The surface that this nanobody covers joins one face of a helix to neighbouring strands and loop residues of its target, a DUF1330 domain-containing protein from Cyanobacteriota. It mixes hydrophobic side chains with lysine and arginine. Every structure and every effect on binding described here comes from a prediction model's assessment of the interface, not from measurement.

Target sequence: MTQPAFLFVRARVLDPKQFALYVRGVGPLTAKYGGHYRVLGGTQTVLEGDWTEDWRIVISEWPSREAALTFWNSSEYVELKKLREGAAEATVLLLDGQASIELDRA

Starting nanobody: QVQLVESGGGLVQAGGSLRLSCVVSGSSYYILNGGWYRQAPGKQRELVAAITDEGSTNYVDSVKGRFTISKDNAKKTVYLQMNSLKPEDTADYFCNLEILNFGLLDVWGQGTQVTVSS

Predicted complex (target, then binder):
């Protein structure tokens, strides 16, 4: 019915103790709104090109773009997001996806 | 994913010293809370020493004054300095850490054996 969507985050932590307060809340809240983490700031291997090691990637998968935006605009997330102000730098993209991608031209 | 690598165990005579290290694999993790546990044959695993993200420490009574836990986030390592070792300190020692990246992980090491001979 609907296409999946992804929140793609590039971030670095400036104040780990303060950021931990945000992290303790965002996991349960993501789950409540139907999101699932697929990449959570883990090990990165550069296969080609330059990459600044300070930055980490977080990717969550959502059942729809509407679900992701409902989470993002929720009063719960808006309040929680305040906990990471000054504690991390982040760029967040909402990406549309497909449940399955087949590279045929038919 | 993330692994904890313990080292520093081995055989030592009573009265000797050992320093255990617990190193977090990976580049972006931050250690919040840490602890060392031990398990002797036929006994339950017991907490030996703990350190909080604020740096507060606590110890089981039997090691107070002899063991010191410390944390170095620059090296992603938690240490246990064990002085004045006694035969009753003989056990497998396990590191348990709460670590942060963009989630919170509770991770255990595989253990390192400490044997204190009389």
């Amino acid at each position: 019915m609907t296409q999946p969507a992804f929140l793609f985050v590039r971030a670095r932590v400036l104040d780990p103790k303060q950021f931990a307060l945000y992290v303790r809340g965002v996991g349960p809240l993501t789950a409540k709104y139907g999101g699932h983490y697929r990449v959570l700031g883990g090990t990165q291997t550069v296969l080609e090109g330059d990459w600044t090691e300070d930055w980490r990637i977080v990717i969550s998968e959502w059942p729809s773009r509407e679900a992701a935006l409902t989470f993002w605009n929720s009063s719960e997330y808006v309040e929680l997001k305040k906990l990471r102000e000054g504690a991390a730098e982040a760029t967040v993209l909402l990406l549309d996806g497909q449940a399955s991608i087949e590279l045929d031209r038919a | 994913q993330v692994q904890l690598v313990e080292s520093g165990g081995g055989l030592v005579q009573a009265g000797g010293s050992l320093r255990l290290s617990c190193v977090v694999s990976g580049s972006s993790y931050y250690i919040l809370n840490g602890g060392w546990y031990r398990q002797a044959p036929g006994k339950q695993r017991e907490l030996v020493a703990a350190i909080t993200d604020e740096g507060s420490t606590n110890y089981v009574d039997s090691v107070k004054g002899r063991f010191t836990i410390s944390k170095d986030n620059a090296k992603k390592t938690v240490y246990l300095q064990m002085n004045s070792l006694k035969p009753e300190d003989t056990a497998d020692y396990f590191c348990n850490l709460e670590i942060l990246n963009f989630g919170l992980l509770d991770v255990w090491g595989q253990g390192t054996q400490v044997t204190v001979s009389s």

Numbering runs sequentially along each chain, without an antibody scheme. The target's helix presents Pro16, Lys17, Phe19, Ala20, Val23 and Arg24. Its strands supply Ala11, Val13, Leu40, Arg56 and Val58, with Gly41 in a loop. Each variant is built on the baseline, the best design so far, and compared with it.

The first variant changes three consecutive CDR3 residues: Asn101 to Gly, Phe102 to Leu and Gly103 to Pro. Asn101 hydrogen-bonds to the backbone of target Leu40 and Gly41, while Gly103 only grazes target Val23 and Leu40. Phe102 fills a pocket formed by target Ala11, Val13, Phe19, Leu40, Gly41, Arg56 and Val58. The combination is expected to reduce affinity sharply, and the model cannot place the binder with confidence. Losing a polar side chain, shrinking the pocket residue and stiffening the loop could each contribute.

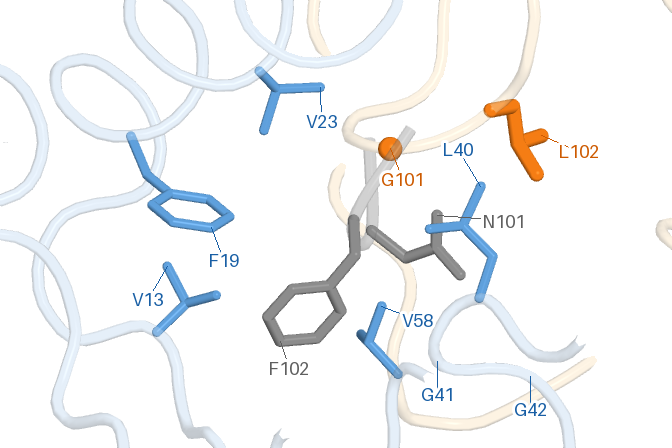
Binder Phe102 to Leu and Asn101 to Gly, overlaid on the baseline pose near target Phe19, Leu40 and Gly41, with old side chains gray, new ones orange and target residues blue. In every panel, a dashed line is a polar contact in that particular model; a bond that most other predictions lack is treated as absent in the text.

Next come Ser56 to Lys in CDR2, and Gly103 to Phe and Leu104 to Pro in CDR3. Binder Ser56 has no lasting contact and Gly103 very little, whereas Leu104 rests against target Val23 and Arg24. This variant scores below the baseline and has no reliable binding geometry. Proline restricts the backbone and phenylalanine needs room, so the loop may no longer fit the helix.

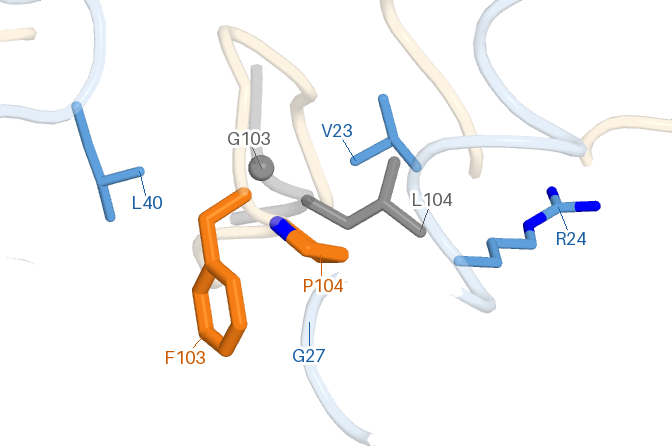
Binder Gly103 to Phe and Leu104 to Pro, beside target Val23, Arg24 and Leu40.

Another variant pairs Asp53 to Tyr with Leu104 to Arg. Asp53, in CDR2, just brushes target Lys17, and Leu104 covers target Val23 and Arg24. The pair is expected to reduce affinity, and the pose becomes uncertain. The changes remove a negative charge and add a positive one opposite a basic helix, a plausible source of repulsion.

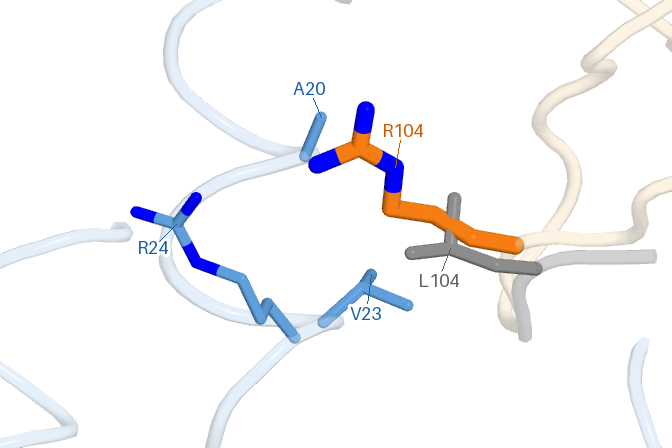
Binder Leu104 to Arg, near target Ala20, Val23 and Arg24.

Leu104 to Arg is also tried with Ser28 to Tyr, which replaces a small CDR1 residue lying against target Arg56. The result falls below the baseline, again without a dependable pose. The shared arginine is the natural suspect, since it puts a positive charge where leucine met target Val23 and Arg24, but it is never tested alone.

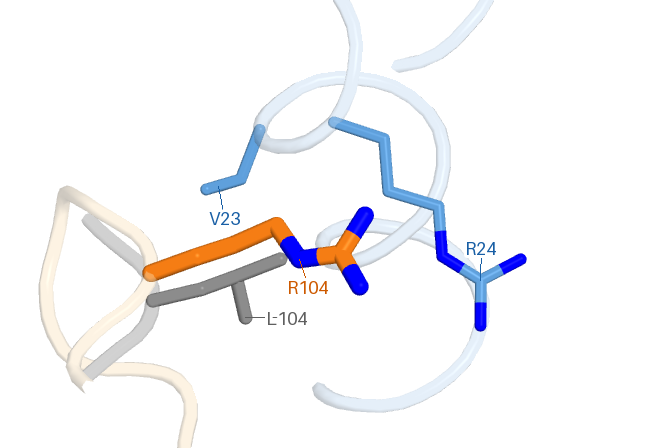
Binder Leu104 to Arg, with target Val23 and Arg24.

In CDR1, Tyr29 to Lys and Tyr30 to Asp exchange two rings for charges. Tyr29 skims target Gly42, and Tyr30 leans on target Pro16. A large reduction in affinity is expected, and no convincing complex emerges. Aromatic rings stack well against proline, and a short, charged aspartate is probably a poor substitute.

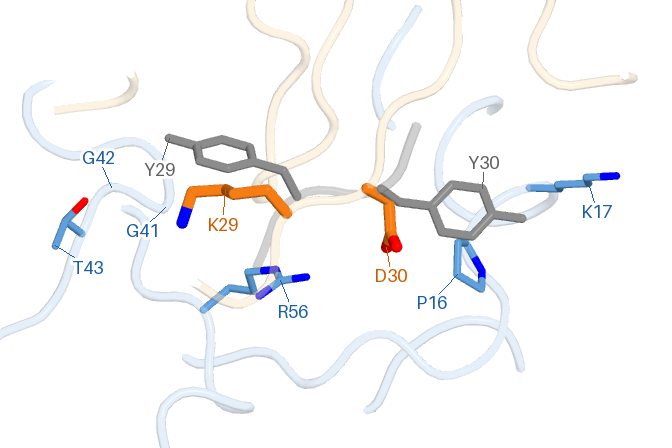
Binder Tyr30 to Asp and Tyr29 to Lys, near target Pro16, Lys17, Gly42 and Arg56.

The next variant combines Ser28 to Asp, Glu98 to Ile and Gly103 to Ala. Ser28 touches target Arg56, Glu98 forms a salt bridge with target Arg24, and Gly103 lies loosely by target Val23 and Leu40. It scores about level with the baseline and is not kept. Asp28 gains a salt bridge to target Arg56 and Ala103 meets target Leu40, but Ile98 has no steady partner. Gains and losses may cancel, or all may be small.

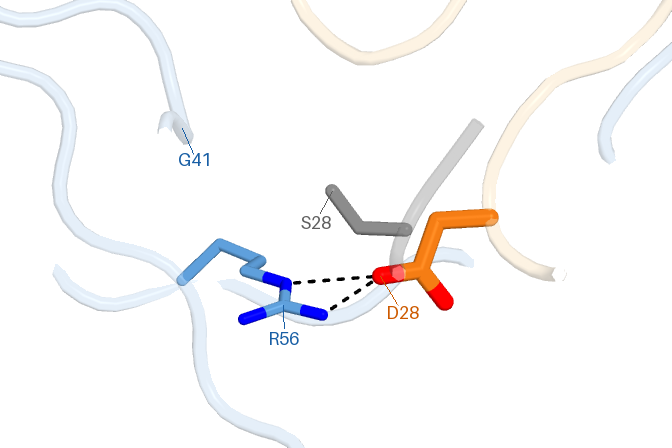
Binder Ser28 to Asp, with target Gly41 and Arg56.

Tyr30 to Arg and Leu100 to Phe both alter residues facing the helix. Tyr30 contacts target Pro16, and Leu100 sits against target Pro16, Ala20 and Val23. This design scores far below the baseline, with its placement unresolved. A rigid ring may not fit where leucine does, and arginine may be unwelcome near target Lys17.

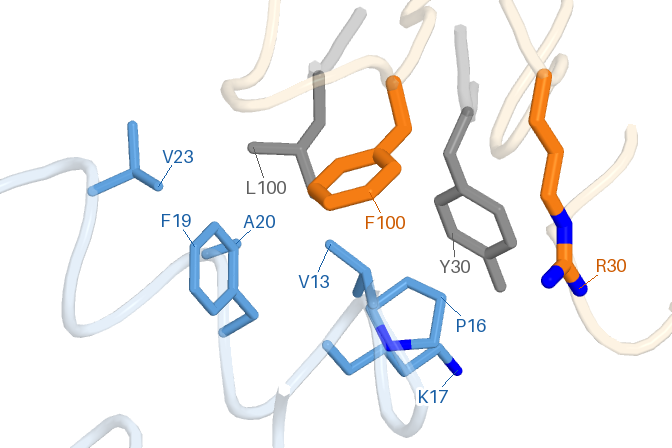
Binder Leu100 to Phe and Tyr30 to Arg, by target Pro16, Lys17, Ala20 and Val23.

Now consider Tyr30 to Leu, at the contact with target Pro16, together with Phe102 to Tyr in the pocket. Predicted affinity is essentially unchanged, so the baseline stays. Tyr102 keeps all of phenylalanine's partners, and Leu30 touches target Pro16 and Lys17. Elsewhere, binder Tyr29 reaches target Val13 and Pro16, Asp53 forms a salt bridge with target Lys17, and Asn101 loses its hydrogen bond to target Leu40. Both sites seem to accept some variation that preserves nonpolar contact.

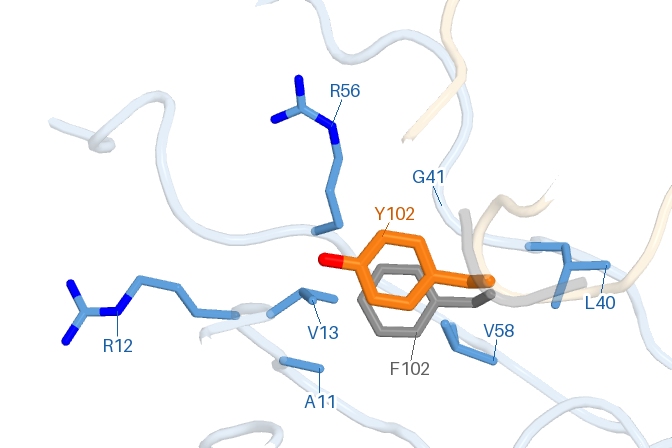
Binder Phe102 to Tyr, among target Ala11, Val13, Leu40, Arg56 and Val58.

Asp53 to Glu lengthens the acid that brushes target Lys17, and Phe102 to Met replaces the ring in the pocket with a flexible chain. Together they are expected to enhance affinity, and both enter the new baseline. Glu53 forms a salt bridge with target Arg24. Met102 keeps target Phe19, Leu40, Gly41, Arg56 and Val58 as partners but gives up Ala11 and Val13. The acid's longer reach or methionine's adaptable shape could be responsible; this variant cannot separate them.

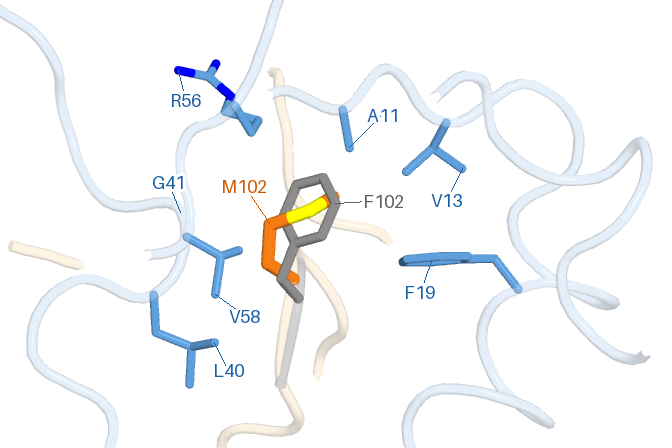
Binder Phe102 to Met, among target Phe19, Leu40, Gly41, Arg56 and Val58.

Three CDR1 mutations follow: Ser28 to Ala, Tyr30 to Phe and Asn33 to Asp. In this baseline Ser28 hydrogen-bonds to target Arg56, Tyr30 lies against target Pro16 and Lys17, and Asn33 grazes target Arg24. The variant scores far below the baseline and lacks a trustworthy pose. Two hydroxyl groups go and a charge arrives, but the known contacts do not readily explain so large a drop.

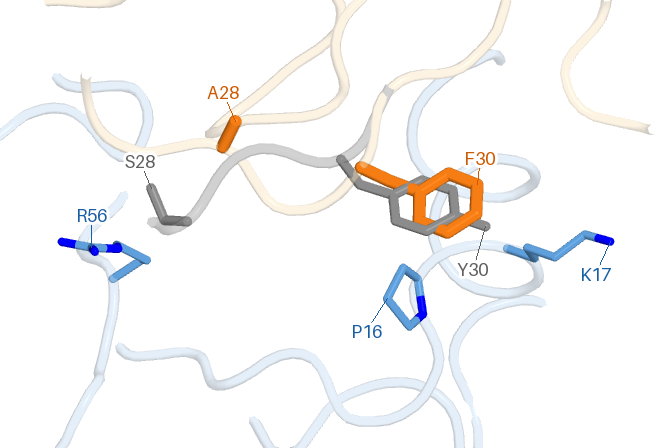
Binder Tyr30 to Phe and Ser28 to Ala, overlaid on the baseline pose by target Pro16, Lys17 and Arg56.

Tyr30 to Phe, beside target Pro16 and Lys17, is then joined by Leu100 to Arg and Asn101 to Tyr. Leu100 now touches target Pro16, Phe19, Ala20 and Val23, and Asn101 hydrogen-bonds to the backbone of target Gly41. These mutations are expected to reduce affinity greatly, and the model finds no secure arrangement. A charge on the helix's nonpolar face is a likely liability, as is the loss of asparagine's amide.

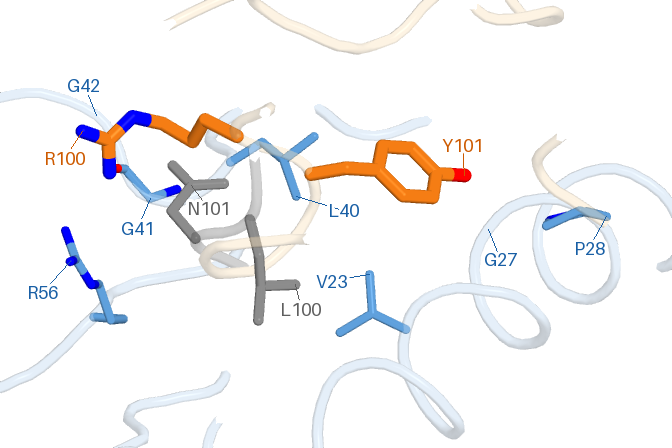
Binder Leu100 to Arg and Asn101 to Tyr, near target Val23, Leu40 and Gly41.

Met102 to Asp changes only the residue enclosed by target Phe19, Leu40, Gly41, Arg56 and Val58. It scores far below the baseline, and confidence in the pose is lost. Here the effect belongs to one position. Despite the nearby target Arg56, the pocket appears to need nonpolar bulk, and burying a carboxylate means stripping away its water.

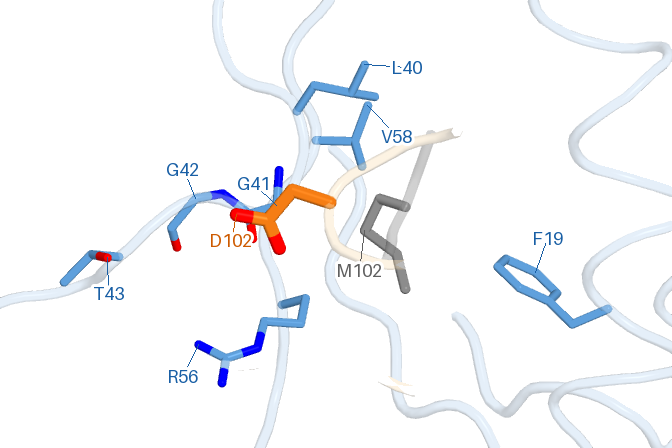
Binder Met102 to Asp, overlaid on the baseline pose among target Phe19, Leu40, Arg56 and Val58.

Ser28 to Asp is next tested alone, replacing the serine that hydrogen-bonds to target Arg56. No appreciable change in affinity is expected, and the baseline stands. Asp28 lies against that arginine and forms a salt bridge with it. Trading one polar interaction for another probably gains little, since both must compete with water.

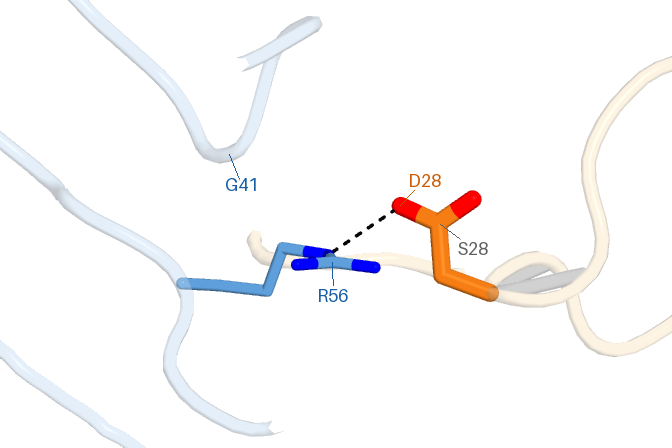
Binder Ser28 to Asp, beside target Arg56 and Gly41.

Another variant brings together Glu53 to Ser, Gly103 to Arg and Leu104 to Ile. Glu53 holds a salt bridge to target Arg24, Gly103 hardly meets target Val23 and Leu40, and Leu104 contacts target Val23 and Arg24. The design scores above the baseline, and all three mutations are carried forward. Ser53 touches target Lys17, Arg103 lies along target Leu40, and Ile104 adds target Ala20 to leucine's partners. Binder Tyr30 trades target Lys17 for Val13. Broader nonpolar contact, including arginine's hydrocarbon stem, may outweigh the lost salt bridge, though no single mutation can be credited.

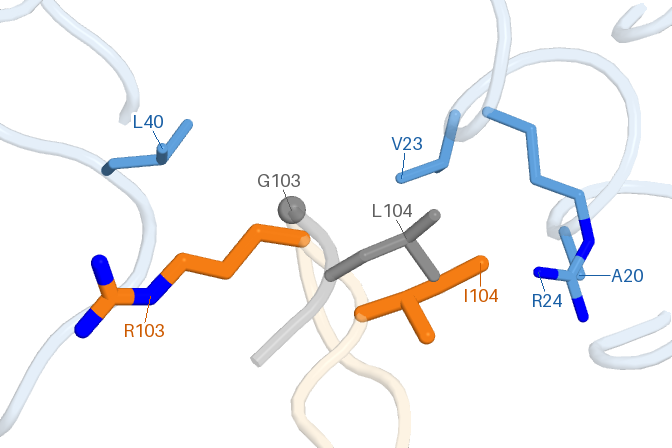
Binder Leu104 to Ile and Gly103 to Arg, with target Ala20, Val23, Arg24 and Leu40.

Ser28 to Tyr, Leu100 to Trp and Asn101 to Val then alter three separate contacts. Ser28 hydrogen-bonds to target Arg56, Leu100 covers the helix's nonpolar face, and Asn101 binds the backbone of target Gly41. Affinity is expected to fall steeply, and the binder's position is left in doubt. Tryptophan may be too large for this face, and valine's side chain cannot form a hydrogen bond.

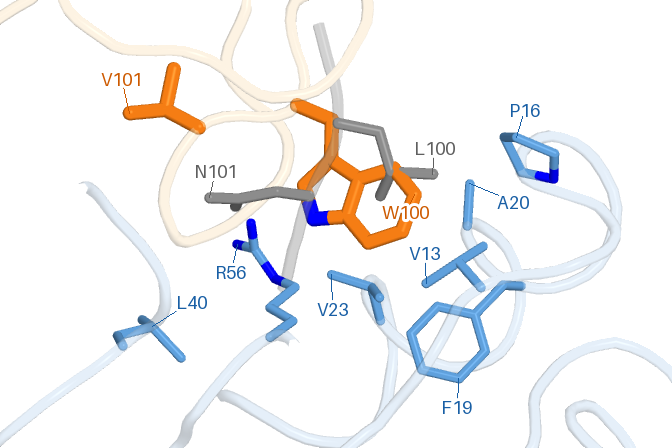
Binder Leu100 to Trp and Asn101 to Val, near target Pro16, Phe19, Val23 and Leu40.

Tyr29 to Trp enlarges a CDR1 residue that has no persistent target contact in this baseline. The mutation is expected to enhance affinity and is kept. Trp29 has no steady contact either, and binder Ser28 loses its hydrogen bond to target Arg56. The contacts do not explain the gain; an effect on loop shape is only a guess.

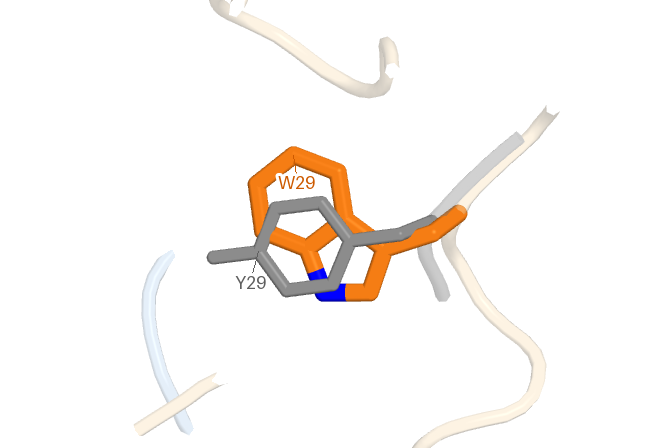
Binder Tyr29 to Trp, with no target residue close enough to be drawn.

This variant is the best overall, scoring far above the starting nanobody with a confidently predicted interface. It carries Tyr29 to Trp, Asp53 to Ser, Phe102 to Met, Gly103 to Arg and Leu104 to Ile.

Final nanobody: QVQLVESGGGLVQAGGSLRLSCVVSGSSWYILNGGWYRQAPGKQRELVAAITSEGSTNYVDSVKGRFTISKDNAKKTVYLQMNSLKPEDTADYFCNLEILNMRILDVWGQGTQVTVSS

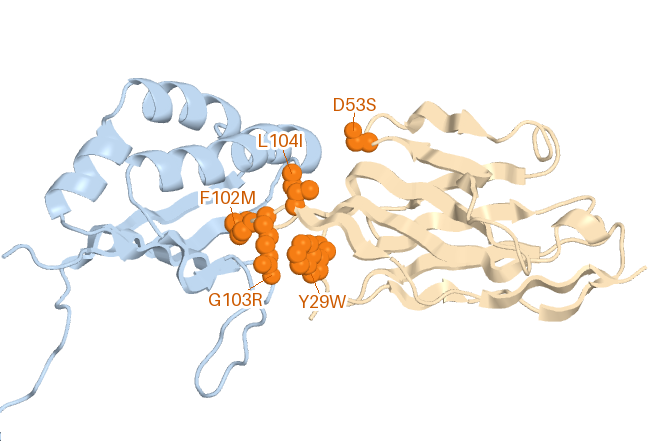
The whole final complex, with the target pale blue, the binder pale orange and side chains that differ from the start as orange spheres.

For this target, the predictions favor an interface carried by CDR3. Binder position 102 needs a sizeable, uncharged side chain in the pocket around target Phe19, Leu40 and Val58: methionine serves in the best design, and phenylalanine and tyrosine also fit. Medium aliphatic residues, Leu100 and Ile104, suit the helix face around target Ala20 and Val23. Asn101 supplies a hydrogen bond to the backbone of target Gly41, and position 103 accepts arginine against target Leu40.

Around this core, the predictions favor binder Trp29, with Tyr30 on target Val13 and Pro16 and Leu32 on target Ala20. Binder Glu54 and Glu98 pair with target Lys17 and Arg24, respectively, although a further salt bridge from position 28 brings no predicted benefit. The clearest thing to avoid is aspartate at binder position 102. Caution is also warranted over large rings or arginine at 100, replacing Asn101, proline at 103 or 104, arginine at 104 and charge at 30, though each was tested only alongside other mutations.